Side-chain edits in a minibinder for YqfC

A tyrosine on one strand of sporulation protein YqfC, from Eubacteriales, lies against the middle helix of a 64-residue, three-helix minibinder. Neighboring strands and loops form the rest of the site. The structures here are computed rather than measured, so every effect on binding is a prediction too.

Target sequence: MGQSLKKKMAEVSELPKDVVMGMPVLTMTGQQELCIENYRGMIEYTDSVVRIQTKAGLIKVTGKSLQVAYYTNDEMMIRGQITGIEYQH

Starting binder: MSKKEQMEELLAQQAEVQRKMREEGDWSDEVHRKQVELIGKMAEIAGYTETREYLSKAYKALAQ

Predicted complex (target, then binder):
């Protein structure tokens, strides 16, 4: 159901379908919350660094007092004082 | 089986998931769902803060 909706939105929005389908979507609220959708896995998790693999590459989230608030098949939420987000290769 | 023993058994399974991801490049949905399952079970047993501490040590050991 959610995948079908994303496909319909990609077709209407004129975005390339393969760019919208399966790519990570990051939603940041202030510097305190980062939601990551369509991620592949987490390979590092400390209070200062979280590393997440995605189709677009490996994402390094840096900060202070970082905590994964939830971690589900479709999305994860990182809370804390987020000071940096970067792709690593 | 004690909470500590349960957590360490889950960490051993998570370490194999990590090996598949890091060493084999296996980012399949099956490997992903397994990681989600294992982290969720650990969080139910010990809470997310203690789960972070266990995972942090395990990830550092894998990175060498």
């Amino acid at each position: 159901m959610g995948q079908s909706l994303k496909k319909k939105m990609a077709e209407v929005s004129e975005l390339p379908k393969d760019v919208v389908m399966g790519m990570p979507v990051l939603t940041m609220t202030g510097q305190q919350e980062l939601c990551i959708e369509n991620y592949r896995g987490m390979i590092e998790y400390t209070d200062s660094v979280v590393r997440i693999q995605t189709k677009a590459g490996l994402i390094k989230v840096t900060g202070k007092s970082l905590q994964v608030a939830y971690y589900t098949n479709d999305e994860m939420m990182i809370r804390g004082q987020i000071t940096g987000i970067e792709y690593q290769h | 089986m004690s909470k500590k023993e349960q957590m360490e058994e889950l960490l051993a399974q998570q370490a194999e998931v990590q090996r598949k991801m890091r060493e084999e490049g296996d980012w399949s949905d099956e490997v992903h769902r397994k990681q989600v399952e294992l982290i969720g079970k650990m969080a139910e047993i010990a809470g997310y803060t203690e789960t972070r501490e266990y995972l942090s040590k395990a990830y550092k050991a894998l990175a060498q």

Each trial edits the working design, the best binder so far, and is compared with it.

1. What does I39W do in helix 2, where the isoleucine rests against target Y71? By the model, the variant is less likely to bind. It has no reliable pose, so crowding by the larger ring is only a possible reason. I39 stays.

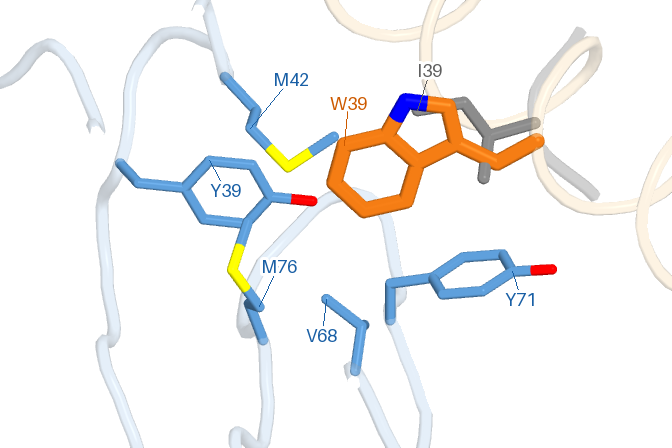
I39W, with the old side chain gray, the new one orange, and target Y39, M42, V68, Y71 and M76 blue. Dashes in these pictures mark polar contacts in a single prediction; the discussion ignores those that don't recur across predictions.

2. Binder Y48, in helix 3, only grazes target Y45 and the stretch from Q67 to Y71; how does Y48L fare? The model rates it far more likely to bind, and it becomes the working design. Leucine settles against target Q67 and A69, suggesting that a compact hydrophobic group fits this strand better than a phenol ring.

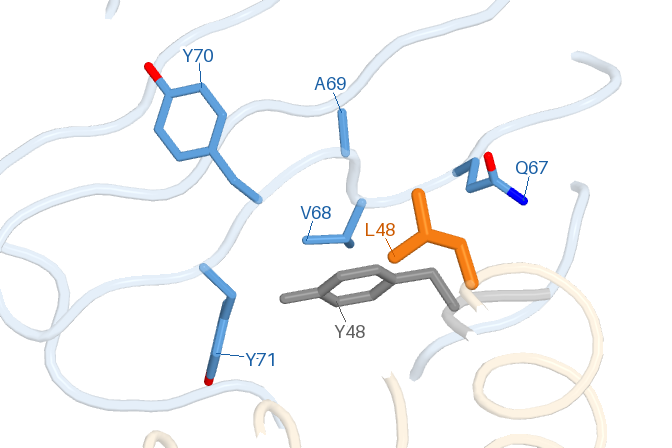
Y48L beside target Q67, V68, A69, Y70 and Y71.

3. In helix 3, R52 lies along target Y45, T46 and D47 and hydrogen-bonds to the L66 backbone, while binder S56 touches target T46. What follows from R52K+S56Q? Predicted binding becomes far less likely, and both edits are dropped. No dependable pose emerges, and neither edit can be blamed alone.

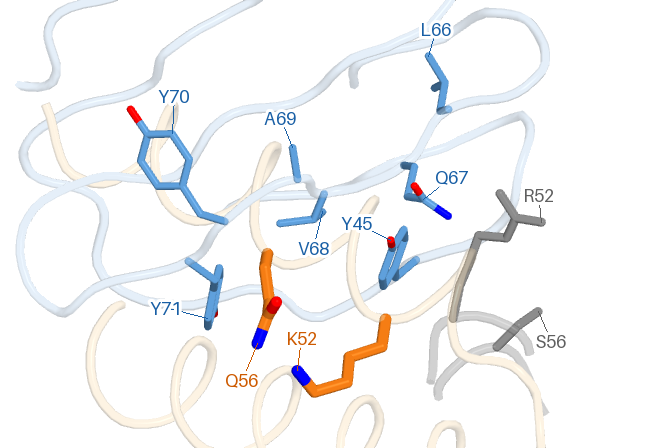
R52K+S56Q laid onto the earlier design's pose, near target Y45, L66 and Q67.

4. What happens with W27F, where the binder's loop tryptophan meets target R40, I43 and Q53? The variant is less likely to bind, by the model, so W27 remains. Phenylalanine keeps those partners, while binder M21 gains contact with target G41 and I43, and binder R22 with target I43. The broader indole may cover this patch better, though the contacts alone do not explain the loss.

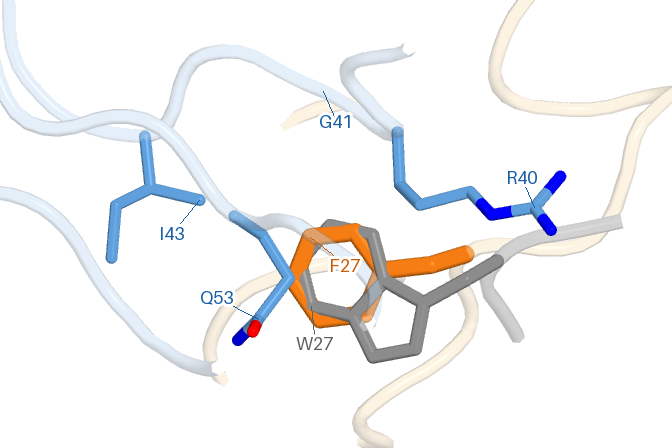
W27F beside target R40, G41, I43 and Q53.

5. How does S56F+Y59E fare in helix 3, where serine touches target T46 and tyrosine spans target I43, E44 and Y45? The model finds it much less likely to bind, and it is set aside. Its placement is uncertain. Glutamate may be repelled by target E44, or phenylalanine may be too bulky.

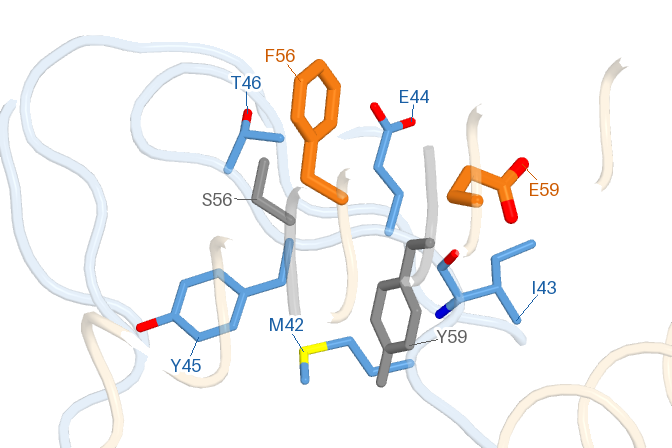
S56F+Y59E with target M42, I43, E44, Y45 and T46.

6. Binder V36, in helix 2, nestles against target Y71, T72 and N73; what does V36K do? Binding is far less likely in the model, which finds no convincing pose. A long, charged side chain probably suits this close contact poorly, and valine stays.

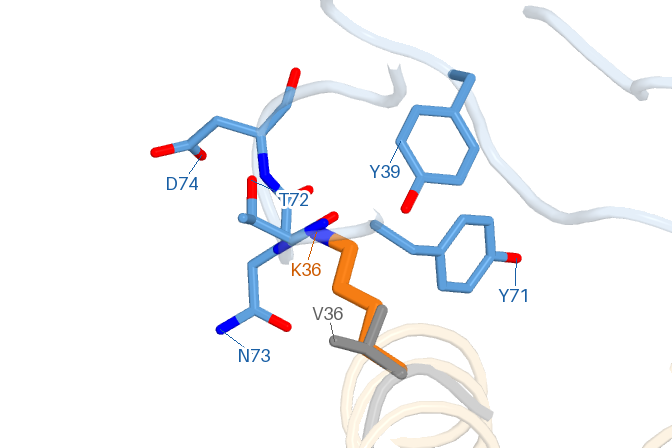
V36K laid onto the earlier design's pose, near target Y71, T72 and N73.

7. What of R52N alone, replacing the arginine that reaches across target Y45, T46 and D47 to the L66 backbone? By the model, this variant is far less likely to bind and is dropped. It cannot be placed reliably. Asparagine presumably lacks the reach, and it also removes a positive charge near target D47.

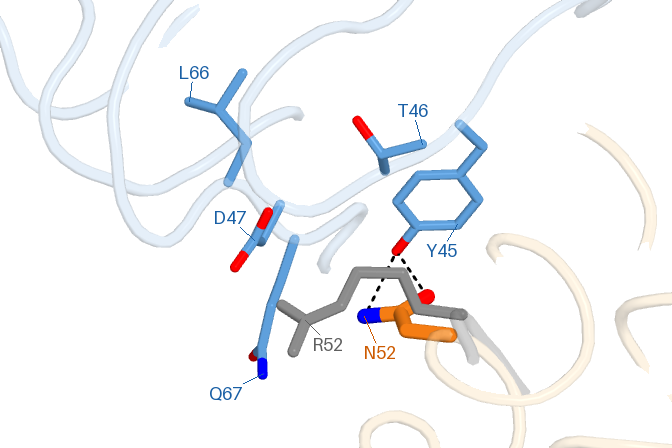
R52N with target Y45, T46, D47, L66 and Q67.

8. How does R19K fare at a helix 1 position with no lasting target contact? The modelled chance of binding is about the same, and R19 stays. Lysine also makes no lasting contact and keeps the charge, which probably explains the tolerance.

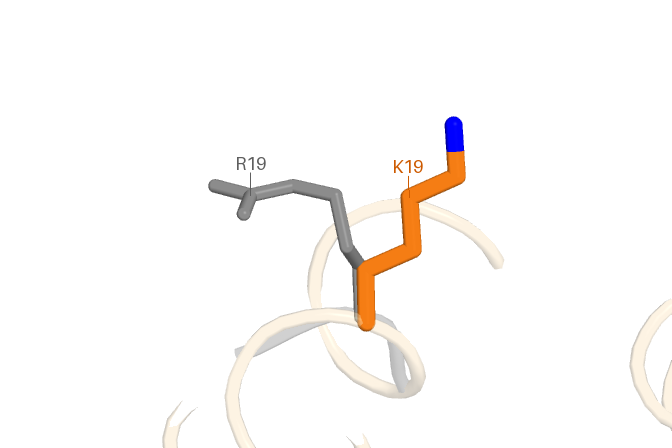
R19K, with no target residue close enough to draw.

9. Binder W27 covers target R40, I43 and Q53, while Q35 in helix 2 touches target M42 and Y71, hydrogen-bonding to the former's backbone and to the latter. What does W27Y+Q35V do? The pair is much less likely to bind, by the model, and is discarded. No clear pose results. Valine's side chain cannot form hydrogen bonds, but the smaller ring may also contribute.

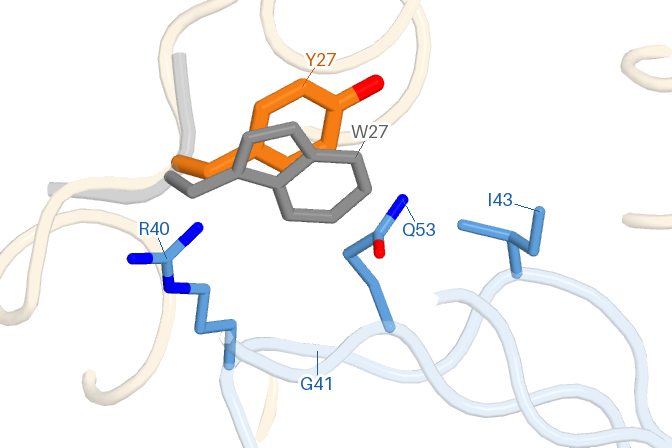
W27Y laid onto the earlier design's pose, near target R40, G41, I43 and Q53.

10. Binder A43, in helix 2, has no consistent target partner; what comes of A43F? The model makes it far more likely to bind, and the edit joins the working design. The ring reaches target V68 and Y70, apparently covering hydrophobic surface that a methyl group could not.

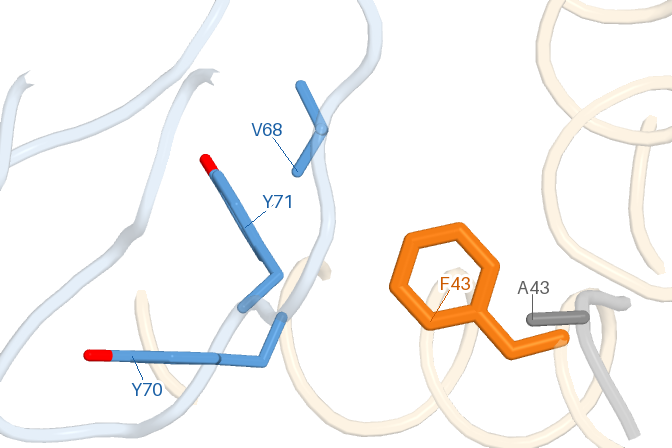
A43F beside target V68, Y70 and Y71.

11. What does L48E+Y59S do, where leucine meets target Q67 and A69 and tyrosine covers target M42 through Y45? Predicted binding is far less likely, so neither edit is kept. Glutamate retains leucine's partners, and the new serine touches target E44 and hydrogen-bonds to the Y45 backbone. Binder S56 gains a backbone-to-backbone hydrogen bond with target Y45, while binder R52 loses target T46. The new bonds probably cannot repay the lost hydrophobic burial, though each edit's share is unknown.

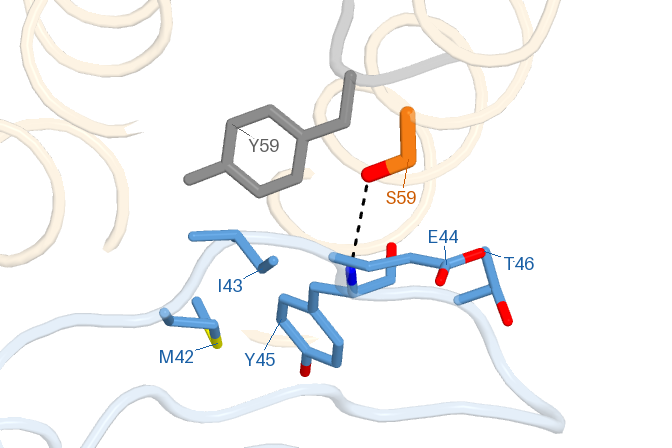
Y59S with target M42, I43, E44, Y45 and T46.

12. In helix 3, L55 leans on target Y45; how does L55Q fare? It is far less likely to bind, by the model, and yields no trustworthy pose. A polar amide is plausibly a poor substitute for leucine against the ring, and L55 stays.

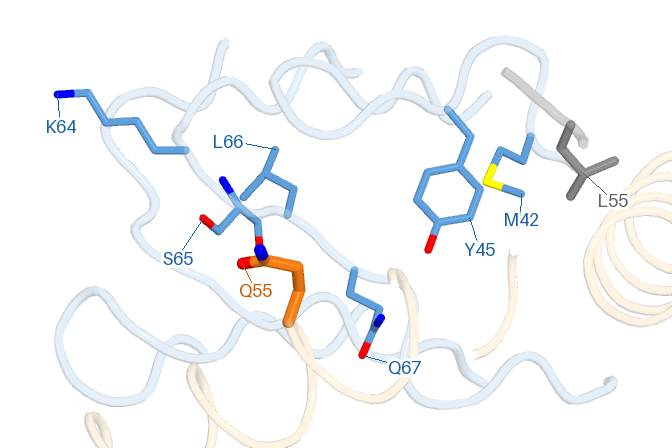
L55Q laid onto the earlier design's pose, near target M42, Y45 and L66.

13. What follows from Q35W+R52L, replacing hydrogen-bond partners of target M42 and Y71, and of target L66, respectively? The model rates binding much less likely, and the pair is dropped. The pose is unresolved. Lost hydrogen bonds or tryptophan's bulk could be responsible.

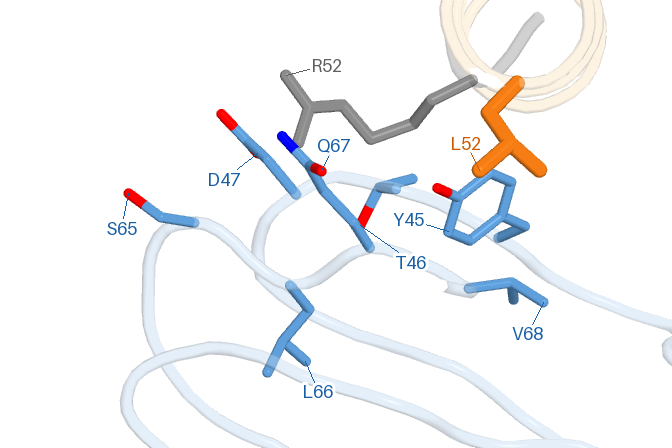
R52L near target Y45, T46, D47 and L66.

14. Binder R33, in helix 2, brushes target N73, while binder R52 bridges target Y45, T46, D47 and L66. How does R33T+R52M fare? By the model it is less likely to bind, and the working design stands. Threonine hydrogen-bonds to target N73, and methionine keeps arginine's packing but loses the backbone bond to target L66. That loss may outweigh the gain, though the edits are not separated.

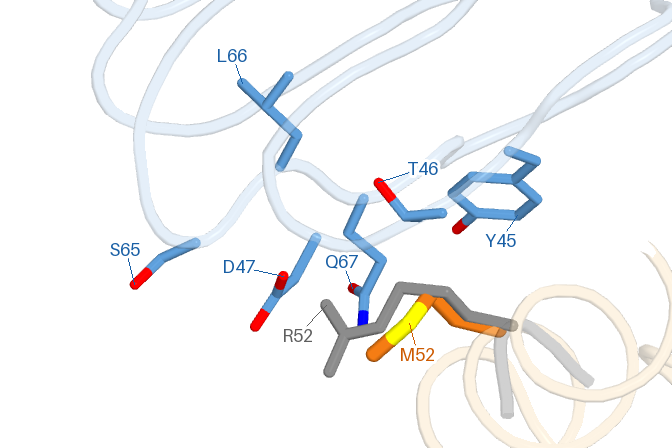
R52M near target Y45, T46, D47 and L66.

15. What does Q35I do alone, where glutamine hydrogen-bonds to target Y71 and the M42 backbone? Binding becomes far less likely in the model, so Q35 stays. Isoleucine merely skims target R40, G41 and Y71, and binder F43 and S56 lose contact with target V68 and T46, respectively. Glutamine's bonds seem to help seat the wider interface.

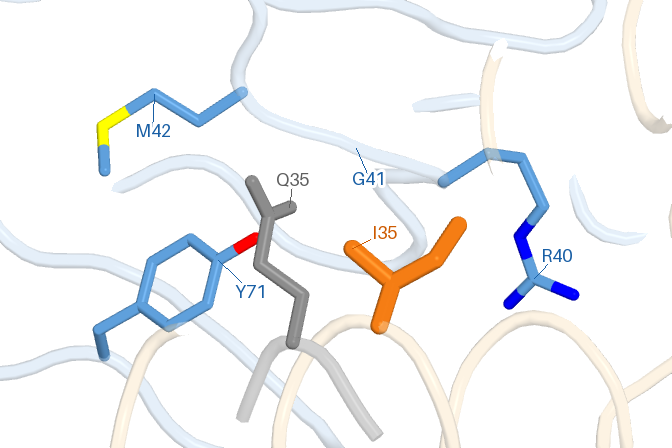
Q35I with target R40, G41, M42 and Y71.

16. Neither Q14 in helix 1 nor A58 in helix 3 steadily touches the target; what comes of Q14E+A58L? The variant is more likely to bind, by the model, and becomes the working design. The new residues also lack steady target contacts, so the interface does not explain the gain, and neither edit can take sole credit.

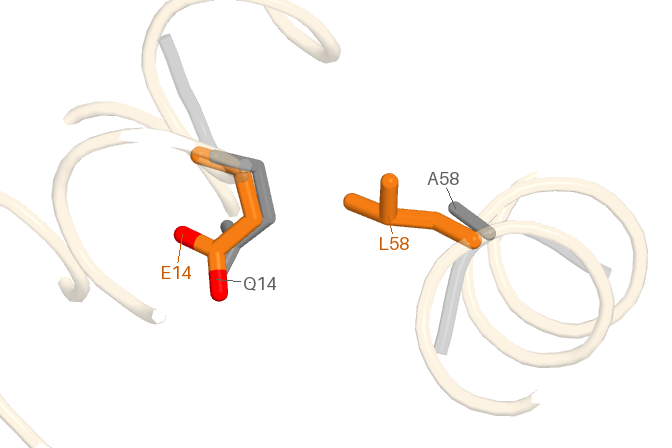
Q14E+A58L, with no target residue close enough to draw.

17. What happens with L55V, at the leucine resting on target Y45? The model judges it far less likely to bind, and leucine remains. Valine still touches target Y45, so the contacts give no clear reason. Its shorter, beta-branched side chain may fit less snugly or weaken the helix.

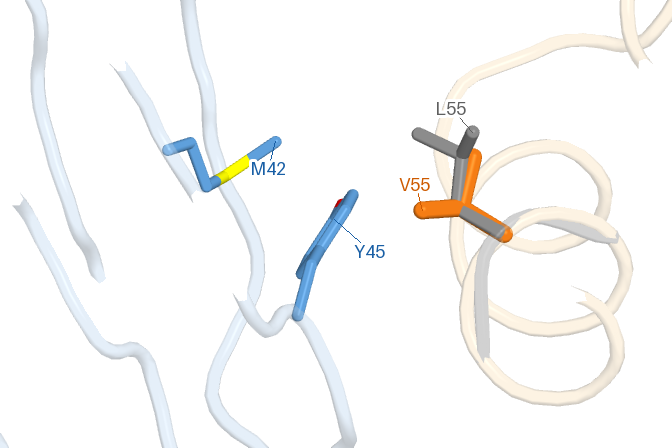
L55V beside target M42 and Y45.

18. How does E30A+T49N fare, where E30 in helix 2 has no regular target partner and T49 in helix 3 hydrogen-bonds to target Q67? It is about as likely to bind, by the model, and is not adopted. Alanine gains no steady contact and asparagine preserves the bond, probably leaving the interface much as it was.

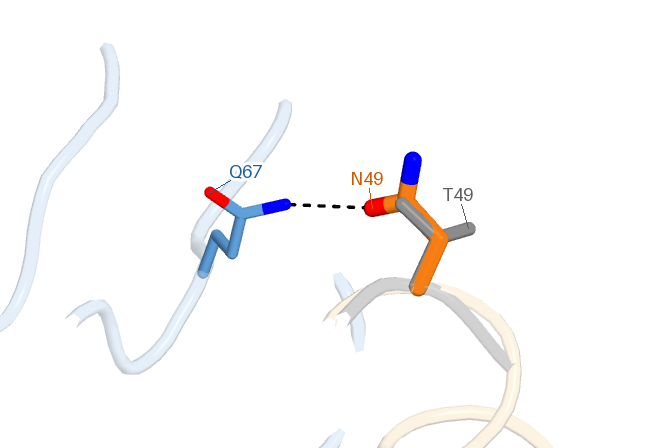
T49N beside target Q67.

19. What does R33M do, where arginine only brushes target N73? The predicted likelihood of binding is essentially unchanged, and R33 stays. Methionine makes the same glancing contact, suggesting that this position contributes little.

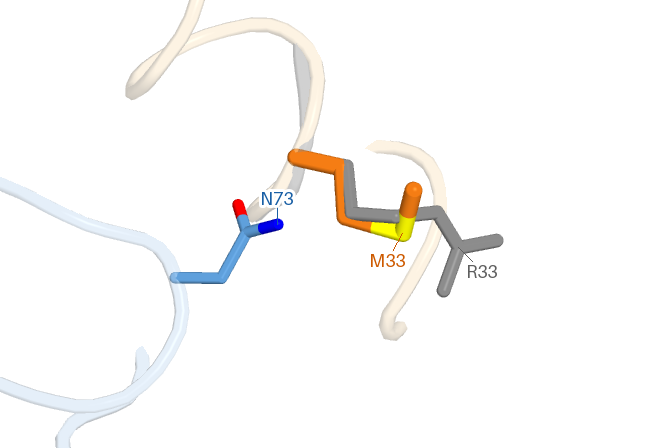
R33M beside target N73.

The best design overall carries Q14E+A43F+Y48L+A58L and, by the model, is far more likely to bind than the start.

Final binder: MSKKEQMEELLAQEAEVQRKMREEGDWSDEVHRKQVELIGKMFEIAGLTETREYLSKLYKALAQ

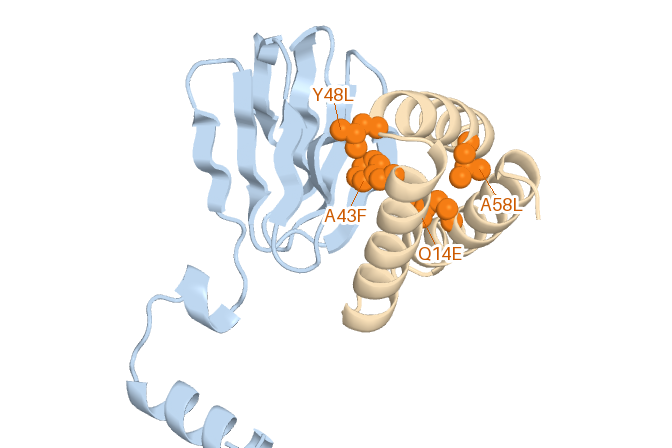
The final complex, with the target pale blue, the binder pale orange and side chains that differ from the start as orange spheres.

The predictions favor well-fitted hydrophobic side chains along the target's strands: binder L48 against target Q67 and A69, binder F43 over target V68 and Y70, and binder L55 against target Y45. They also favor keeping binder V36 and I39 beside target Y71, and binder W27 over target R40, I43 and Q53. Binder Y59 appears useful too, although it is only changed alongside other edits.

Among polar residues, the model prefers binder Q35 and R52, which reach the backbone of target M42 and L66. Binder Q18, R22 and H32 add backbone hydrogen bonds but are untested, and either threonine or asparagine at binder position 49 serves target Q67. The predictions argue against lysine at binder position 36, tryptophan at 39, a smaller ring at 27, a polar or shorter residue at 55, and giving up the hydrogen bonds at 35 and 52.